# Nanobody variants against inorganic diphosphatase

Target, inorganic diphosphatase: MTDFWKRLDELVVTSEIVIDRPEGTAHPRYPAFVYPHDYGYLEGTSSMDGDGIDVWVGSLEEGMVTAVICTIDMTKRDSEMKILLDCTPEEAKTILATHNNGPQSGILLTRNKQI

Starting nanobody: QVQLVESGGGVVQPGRSLRLSCAASGFTNILYLMGWYRQAPGKQRELVASIITIDGLTNYADSVKGRFTISRDNSKNTMYLQMNSLKPEDTAVYYCATHSPKISGRRSNDHWGQGTQVTVSS

Here is the predicted structure of the unmutated complex.
Amino acid sequence: MTDFWKRLDELVVTSEIVIDRPEGTAHPRYPAFVYPHDYGYLEGTSSMDGDGIDVWVGSLEEGMVTAVICTIDMTKRDSEMKILLDCTPEEAKTILATHNNGPQSGILLTRNKQI
Amino acid sequence: QVQLVESGGGVVQPGRSLRLSCAASGFTNILYLMGWYRQAPGKQRELVASIITIDGLTNYADSVKGRFTISRDNSKNTMYLQMNSLKPEDTAVYYCATHSPKISGRRSNDHWGQGTQVTVSS
């Protein structure tokens, strides 16, 4: 598994992150949901719905991929991986909670301390 | 803020070796791609070699594969480019650079050194 985080680091560093749901903005269809952190995607990559791989951006400003969230969505009948860039453990918990709602469930996988 | 200082350039004969160094200061604990670029007179700057700092994954331009080696000394926060079997076409100003994840609409967090001249001539 050591190569997974290396490949993920390379993918993130060589891609542009486009923030299309800034922190503090409301979801366009669920106005009661306000994005707790910047959310967007890696331009030029692919995910299950044809858009780029999703990215959450936290507050650390270190340029570090700190975790991923893997989701199962029973309405869409799909799974996705979402990248957590610069997220504290508390930010990761908050983000994970947004993916454990209704038909969607997620698990958080943190970067271990191996380098 | 990160500052990058290159050293080790010079004039050498074809077939000889040089070792470039890039010392980083202004330390942050940022995971980023570090690279060596070169620019010959009248040409565009090109990537020569790169290394991802946290995991050591390296990449090389085809023109230097097997001759050049990028490496990093974590204890000194210094990147090196070992250049063997130098050719006249390697003549250029060599720059070190760092690249962080780019977020659209935000200021780029790239850093560049001022360059060191490498001249390969008989």

All structures and changes in binding described here were predicted by computation, and none was measured. Residues are numbered sequentially along each chain, not by an antibody convention.

The site spanned a target helix bearing K6, D9, E10, V12 and V13, the strand from I17 to I19, and loop residues including E16, D38, E62 and G63. The binder's CDR1 and CDR2 met the helix, while CDR3 ran along the strand. Each step made one change to the parent, the best design so far.

## CDR2 at the helix and CDR3 along the strand

Step 1. As far as binding the target went, I54V was predicted to be neutral. Isoleucine and the smaller valine both only grazed target D9 and R111, so trimming this CDR2 side chain probably gave up little packing. Binder N29 picked up a contact with target E62, but the parent stayed.

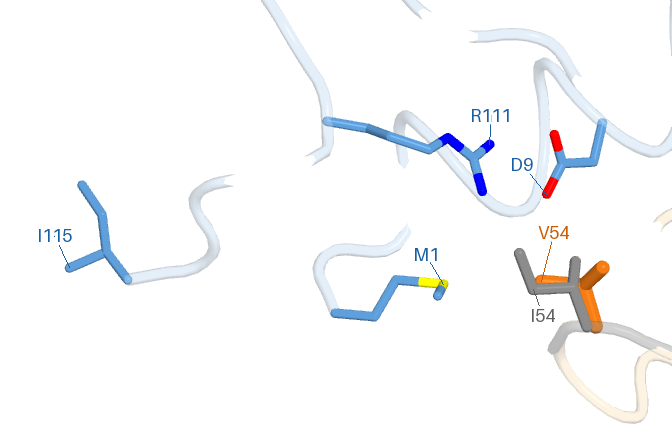
I54V near target M1, D9, R111 and I115, with the old side chain gray, the new one orange and target residues blue. Only one of the repeated predictions is pictured each time, with dashes for its possible hydrogen bonds; a bond that most other predictions lack is treated as absent in the text.

Step 2. K102L was evaluated for its effect on binding, and the computed call was unfavorable. In CDR3, the lysine had rested against target E16 and made a backbone hydrogen bond with target I17. The leucine variant could not be placed reliably and was dropped. Losing a positive charge beside a glutamate was a plausible cause.

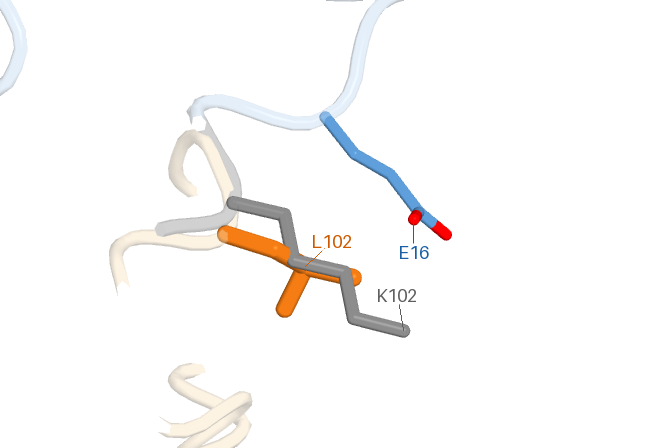
K102L beside target E16.

Step 3. The change was I52M, and the binder's modelled hold was neither tighter nor looser. Isoleucine had packed against target E10, whereas methionine lay against neighboring D9. One helix contact apparently stood in for another, and the parent kept I52.

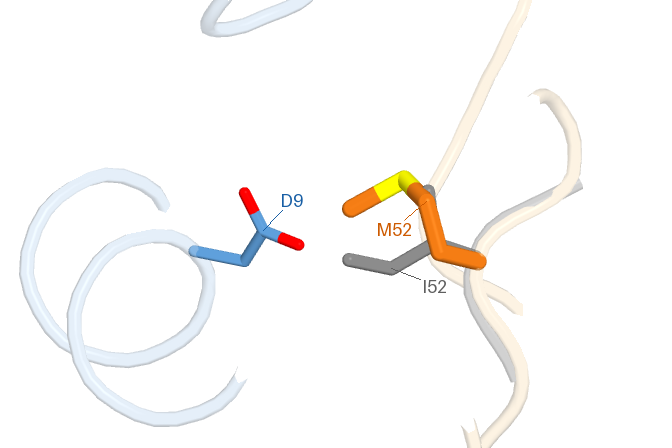
I52M near target D9, with the old binder laid onto the new pose.

Step 4. Our calculations indicated that S104G disfavored complex formation. This CDR3 serine had touched target E16 and V18, hydrogen bonded to E16, and paired its backbone with I17. Glycine gave no trustworthy pose, perhaps because it removed the side chain and loosened the paired backbone. Serine stayed.

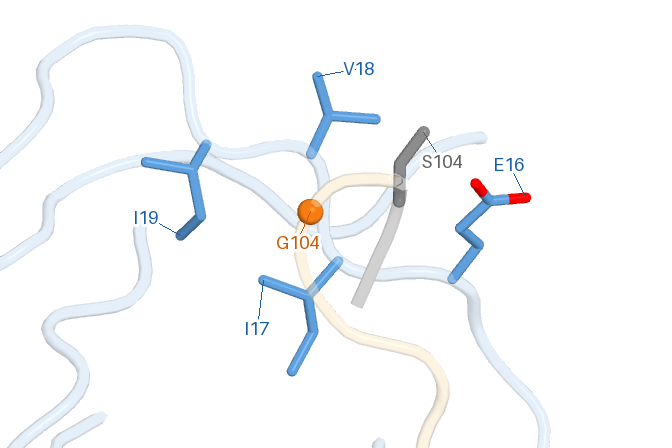
S104G alongside target E16, I17, V18 and I19.

Step 5. There was reason to expect that P101H made binding weaker. The CDR3 proline had sat in a largely nonpolar pocket formed by target V12, G63 and L85. Histidine may have been too bulky or polar there, although its placement was too uncertain to tell. The change was set aside.

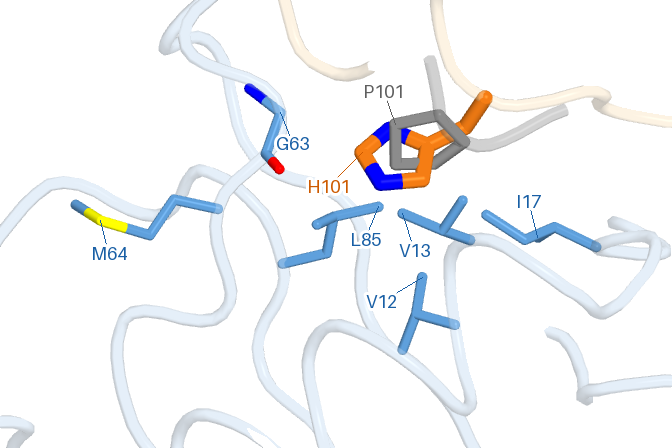
P101H among target V12, V13, I17, G63, M64 and L85.

## The CDR3 arginines

Step 6. For binding to the target, R107P was computed to be neutral. Neither residue made a lasting target contact, which probably explained why so different a side chain was tolerated. The parent was unchanged.

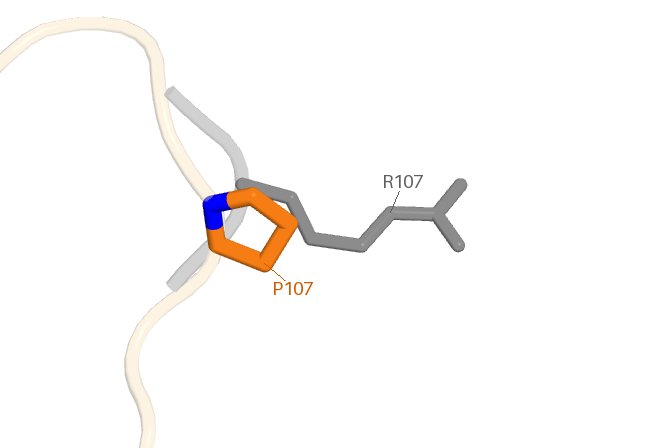
R107P, with no target residue close enough to be drawn.

Step 7. As far as predicted binding went, R106K was neutral. Arginine had formed a salt bridge with target D38, while lysine found no steady partner. Binder S104 also traded its hydrogen bond to target E16 for one to the I17 backbone. The salt bridge thus seemed dispensable, though the parent kept R106.

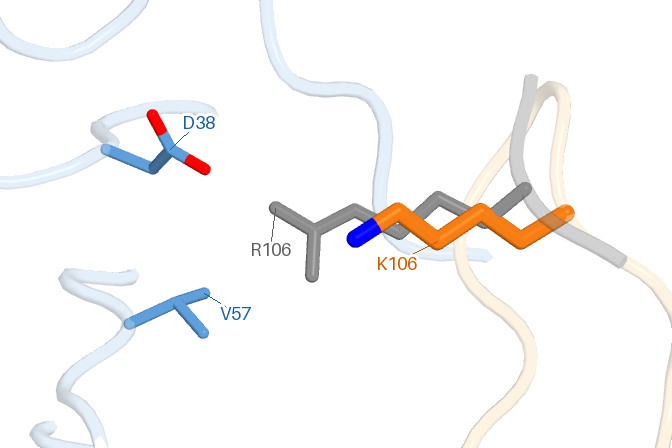
R106K near target D38 and V57.

## The pocket and its CDR1 and CDR3 neighbors

Step 8. P101I was evaluated, and the predicted effect on binding was favorable. Isoleucine kept proline's contacts with target V12, G63 and L85 and added V13, suggesting that it filled the pocket more completely. Binder L31 gained packing against target D9 and a backbone hydrogen bond with G63. Binder S104 let go of target E16 and gained a hydrogen bond to the I17 backbone. This variant became the parent.

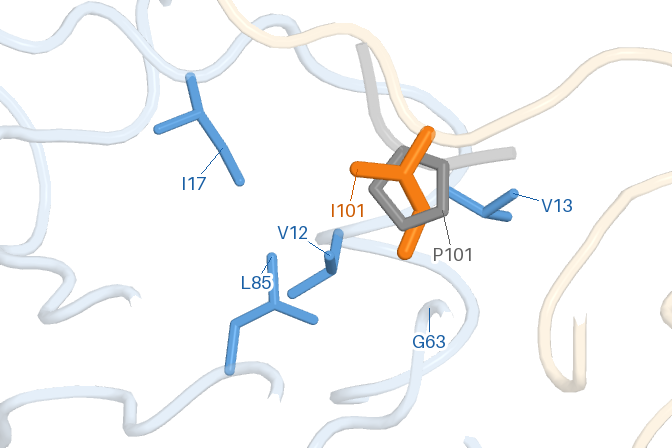
P101I among target V12, V13, I17, G63 and L85.

Step 9. With T28R, the computed hold on the target was about the same. The CDR1 threonine had made no stable contact, and arginine only brushed target E62. Opposite charges meeting so loosely probably offered little, and the change was not kept.

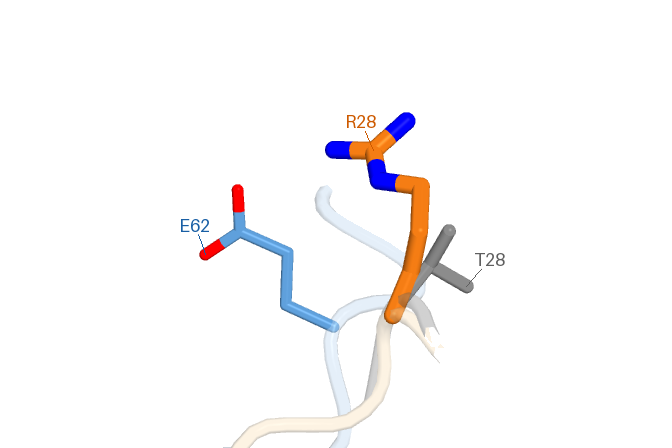
T28R near target E62.

Step 10. Our calculations indicated that I101F strongly disfavored complex formation. Isoleucine had fitted against target V12, V13, G63 and L85, but no dependable pose emerged for phenylalanine. Together with the histidine result, this suggested too little room for an aromatic ring, even a nonpolar one. I101 stayed.

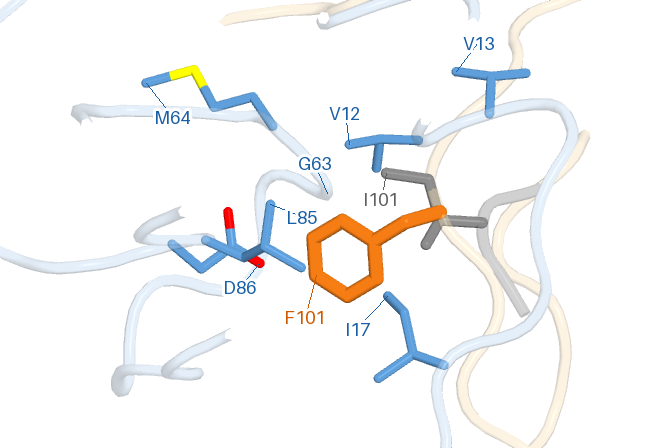
I101F among target V12, V13, I17, G63, M64, L85 and D86.

Step 11. K102V was expected to make binding weaker. Lysine had lain against target E16 with its backbone bonded to I17, whereas the valine variant's position was uncertain. As with leucine, a nonpolar group seemed a poor substitute beside the glutamate, and K102 was retained.

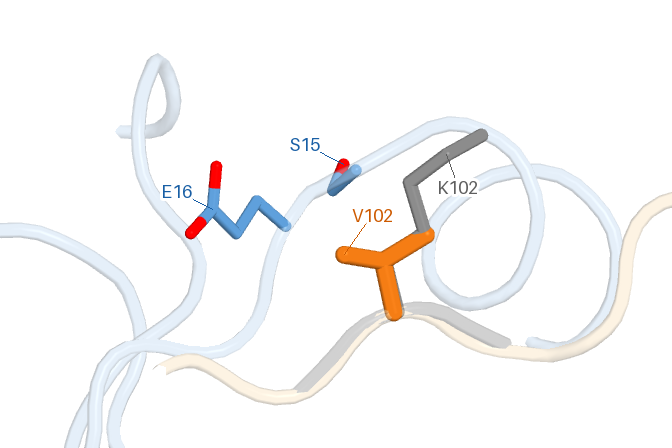
K102V beside target S15 and E16.

Step 12. For binding to the target, Y32N was predicted to be beneficial. Both side chains only skimmed target V13 from CDR1, so the local contacts did not explain the gain. Farther away, binder S104 switched a hydrogen bond from the target I17 backbone back to E16. Y32N joined P101I in the parent.

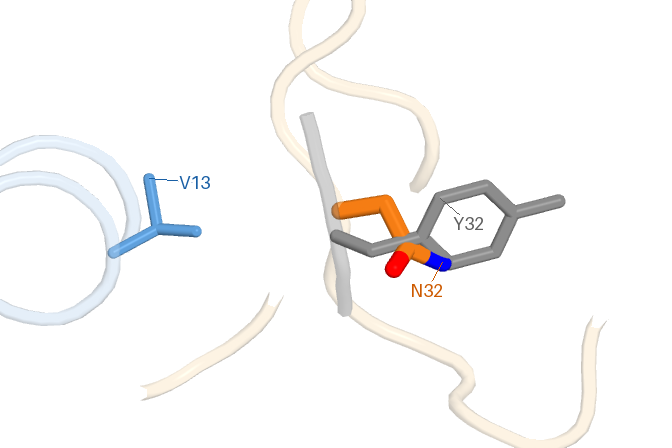
Y32N near target V13.

Step 13. As far as modelled binding went, K102L on this new parent was detrimental. Leucine preserved the packing against target E16 and the backbone bond with I17, although binder N59 lost a hydrogen bond to target E10. With the local contacts intact, the missing charge remained a reasonable explanation, consistent with both earlier replacements. Lysine stayed.

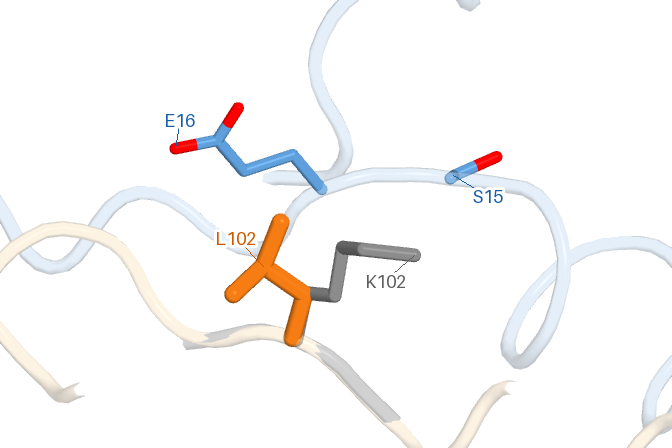
K102L beside target S15 and E16.

## Along the target helix

Step 14. D55S was evaluated for its effect on binding, and the computed call was favorable. The CDR2 aspartate had touched target M1 and K6 but also sat close to the negative charge of D9. Serine kept the K6 contact and probably relieved that repulsion, while binder I52 gained packing against target V13. D55S was carried forward with Y32N and P101I.

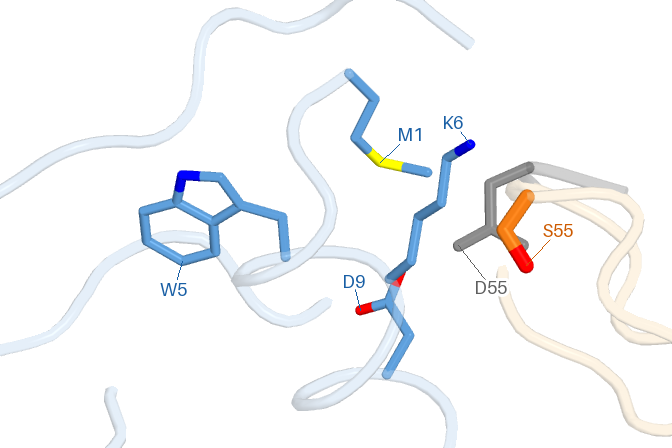
D55S near target M1, W5, K6 and D9.

Step 15. The change was S100G, and the predicted hold was neither tighter nor looser. Either residue made only glancing contact from CDR3 with target V13. Binder I101 lost its own V13 contact at no evident cost, so that contact alone was unlikely to account for isoleucine's advantage. The parent kept S100.

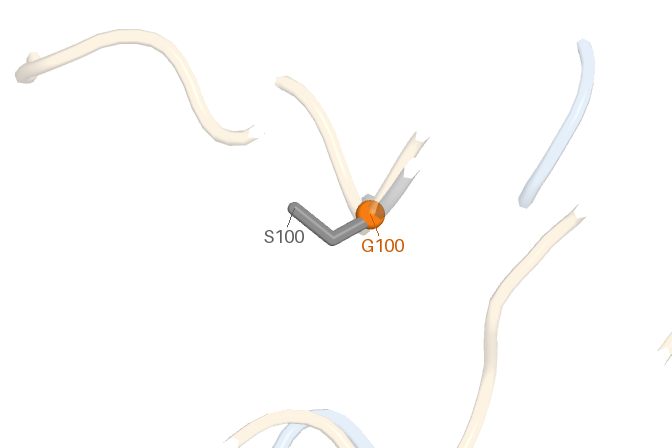
S100G, with no target residue close enough to be drawn.

## CDR3 at the pocket and strand

Step 16. Our calculations indicated that I101L disfavored complex formation. Leucine touched the same target residues as isoleucine, namely V12, V13, G63 and L85. However, binder S104 lost its contacts with target E16 and V18 and gained a hydrogen bond to the I19 backbone. Moving the side chain's branch point may have shifted how CDR3 lay along the strand. Isoleucine was retained.

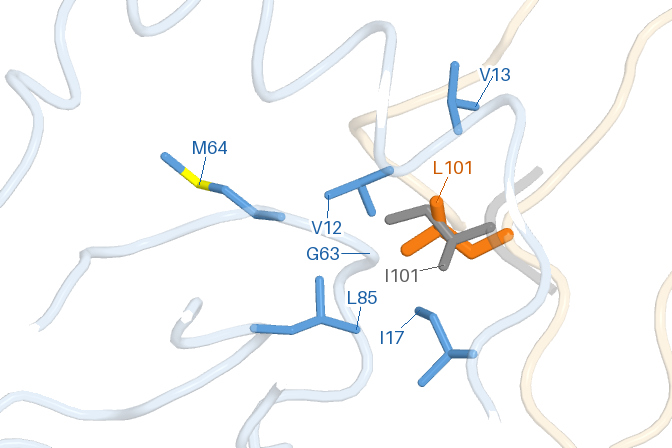
I101L among target V12, V13, I17, G63, M64 and L85.

Step 17. There was reason to expect that S104Y made binding weaker. Tyrosine reached target I19 and hydrogen bonded to D38, but gave up serine's contacts with E16 and V18 and its backbone pairing with I17. Binder I52 also lost touch with target V13. The large ring seemed unable to sit where serine had, and the parent stayed.

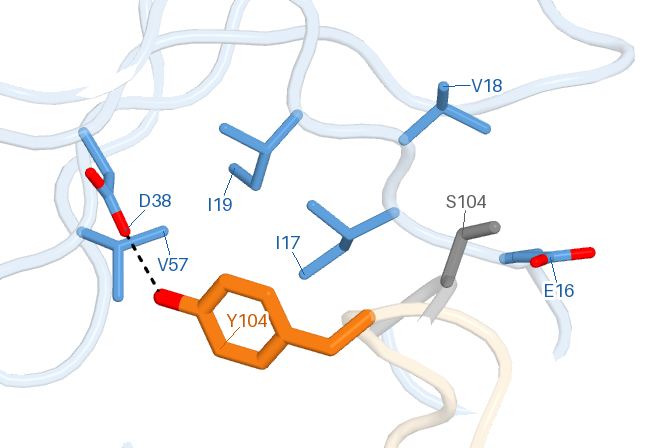
S104Y near target E16, I17, V18, I19, D38 and V57.

## The whole interface

The best design was the parent from step 14, carrying Y32N, D55S and P101I. It was predicted to bind far better than the start, with moderate confidence in the modelled interface.

Final nanobody: QVQLVESGGGVVQPGRSLRLSCAASGFTNILNLMGWYRQAPGKQRELVASIITISGLTNYADSVKGRFTISRDNSKNTMYLQMNSLKPEDTAVYYCATHSIKISGRRSNDHWGQGTQVTVSS

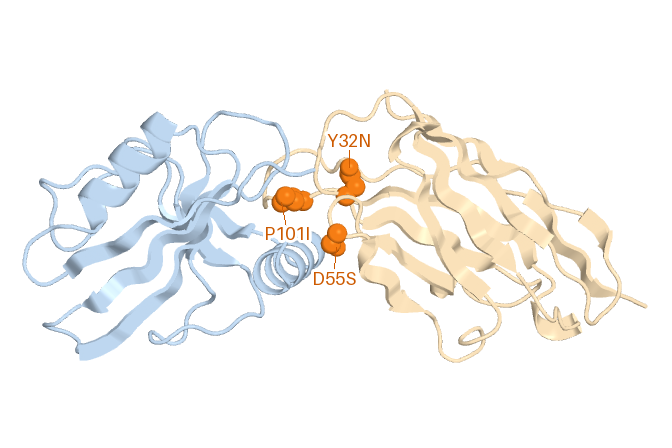
The final complex, with the target pale blue, the binder pale orange and the side chains changed by Y32N, D55S and P101I as orange spheres.

The predictions favored a CDR3 that filled the pocket at target V12, V13, G63 and L85 and paired its backbone with target I17. At binder position 101, isoleucine did better than proline or leucine, and aromatic rings fared poorly. Position 102 preferred lysine, probably for its charge beside target E16. Position 104 preferred a small polar serine, although its hydrogen bond to E16 could be lost without an evident penalty. Binder I103 supplied nonpolar packing against target I17 and I19 but was never varied.

Along the helix, the predictions favored a small uncharged residue at binder position 55, near target D9, and asparagine over tyrosine at 32, for unclear reasons. Binder positions 28, 52, 54, 100, 106 and 107 each tolerated the one change tried. The choices predicted to be worth avoiding were histidine, leucine and especially phenylalanine at 101, leucine or valine at 102, glycine or tyrosine at 104, and a negative charge at 55.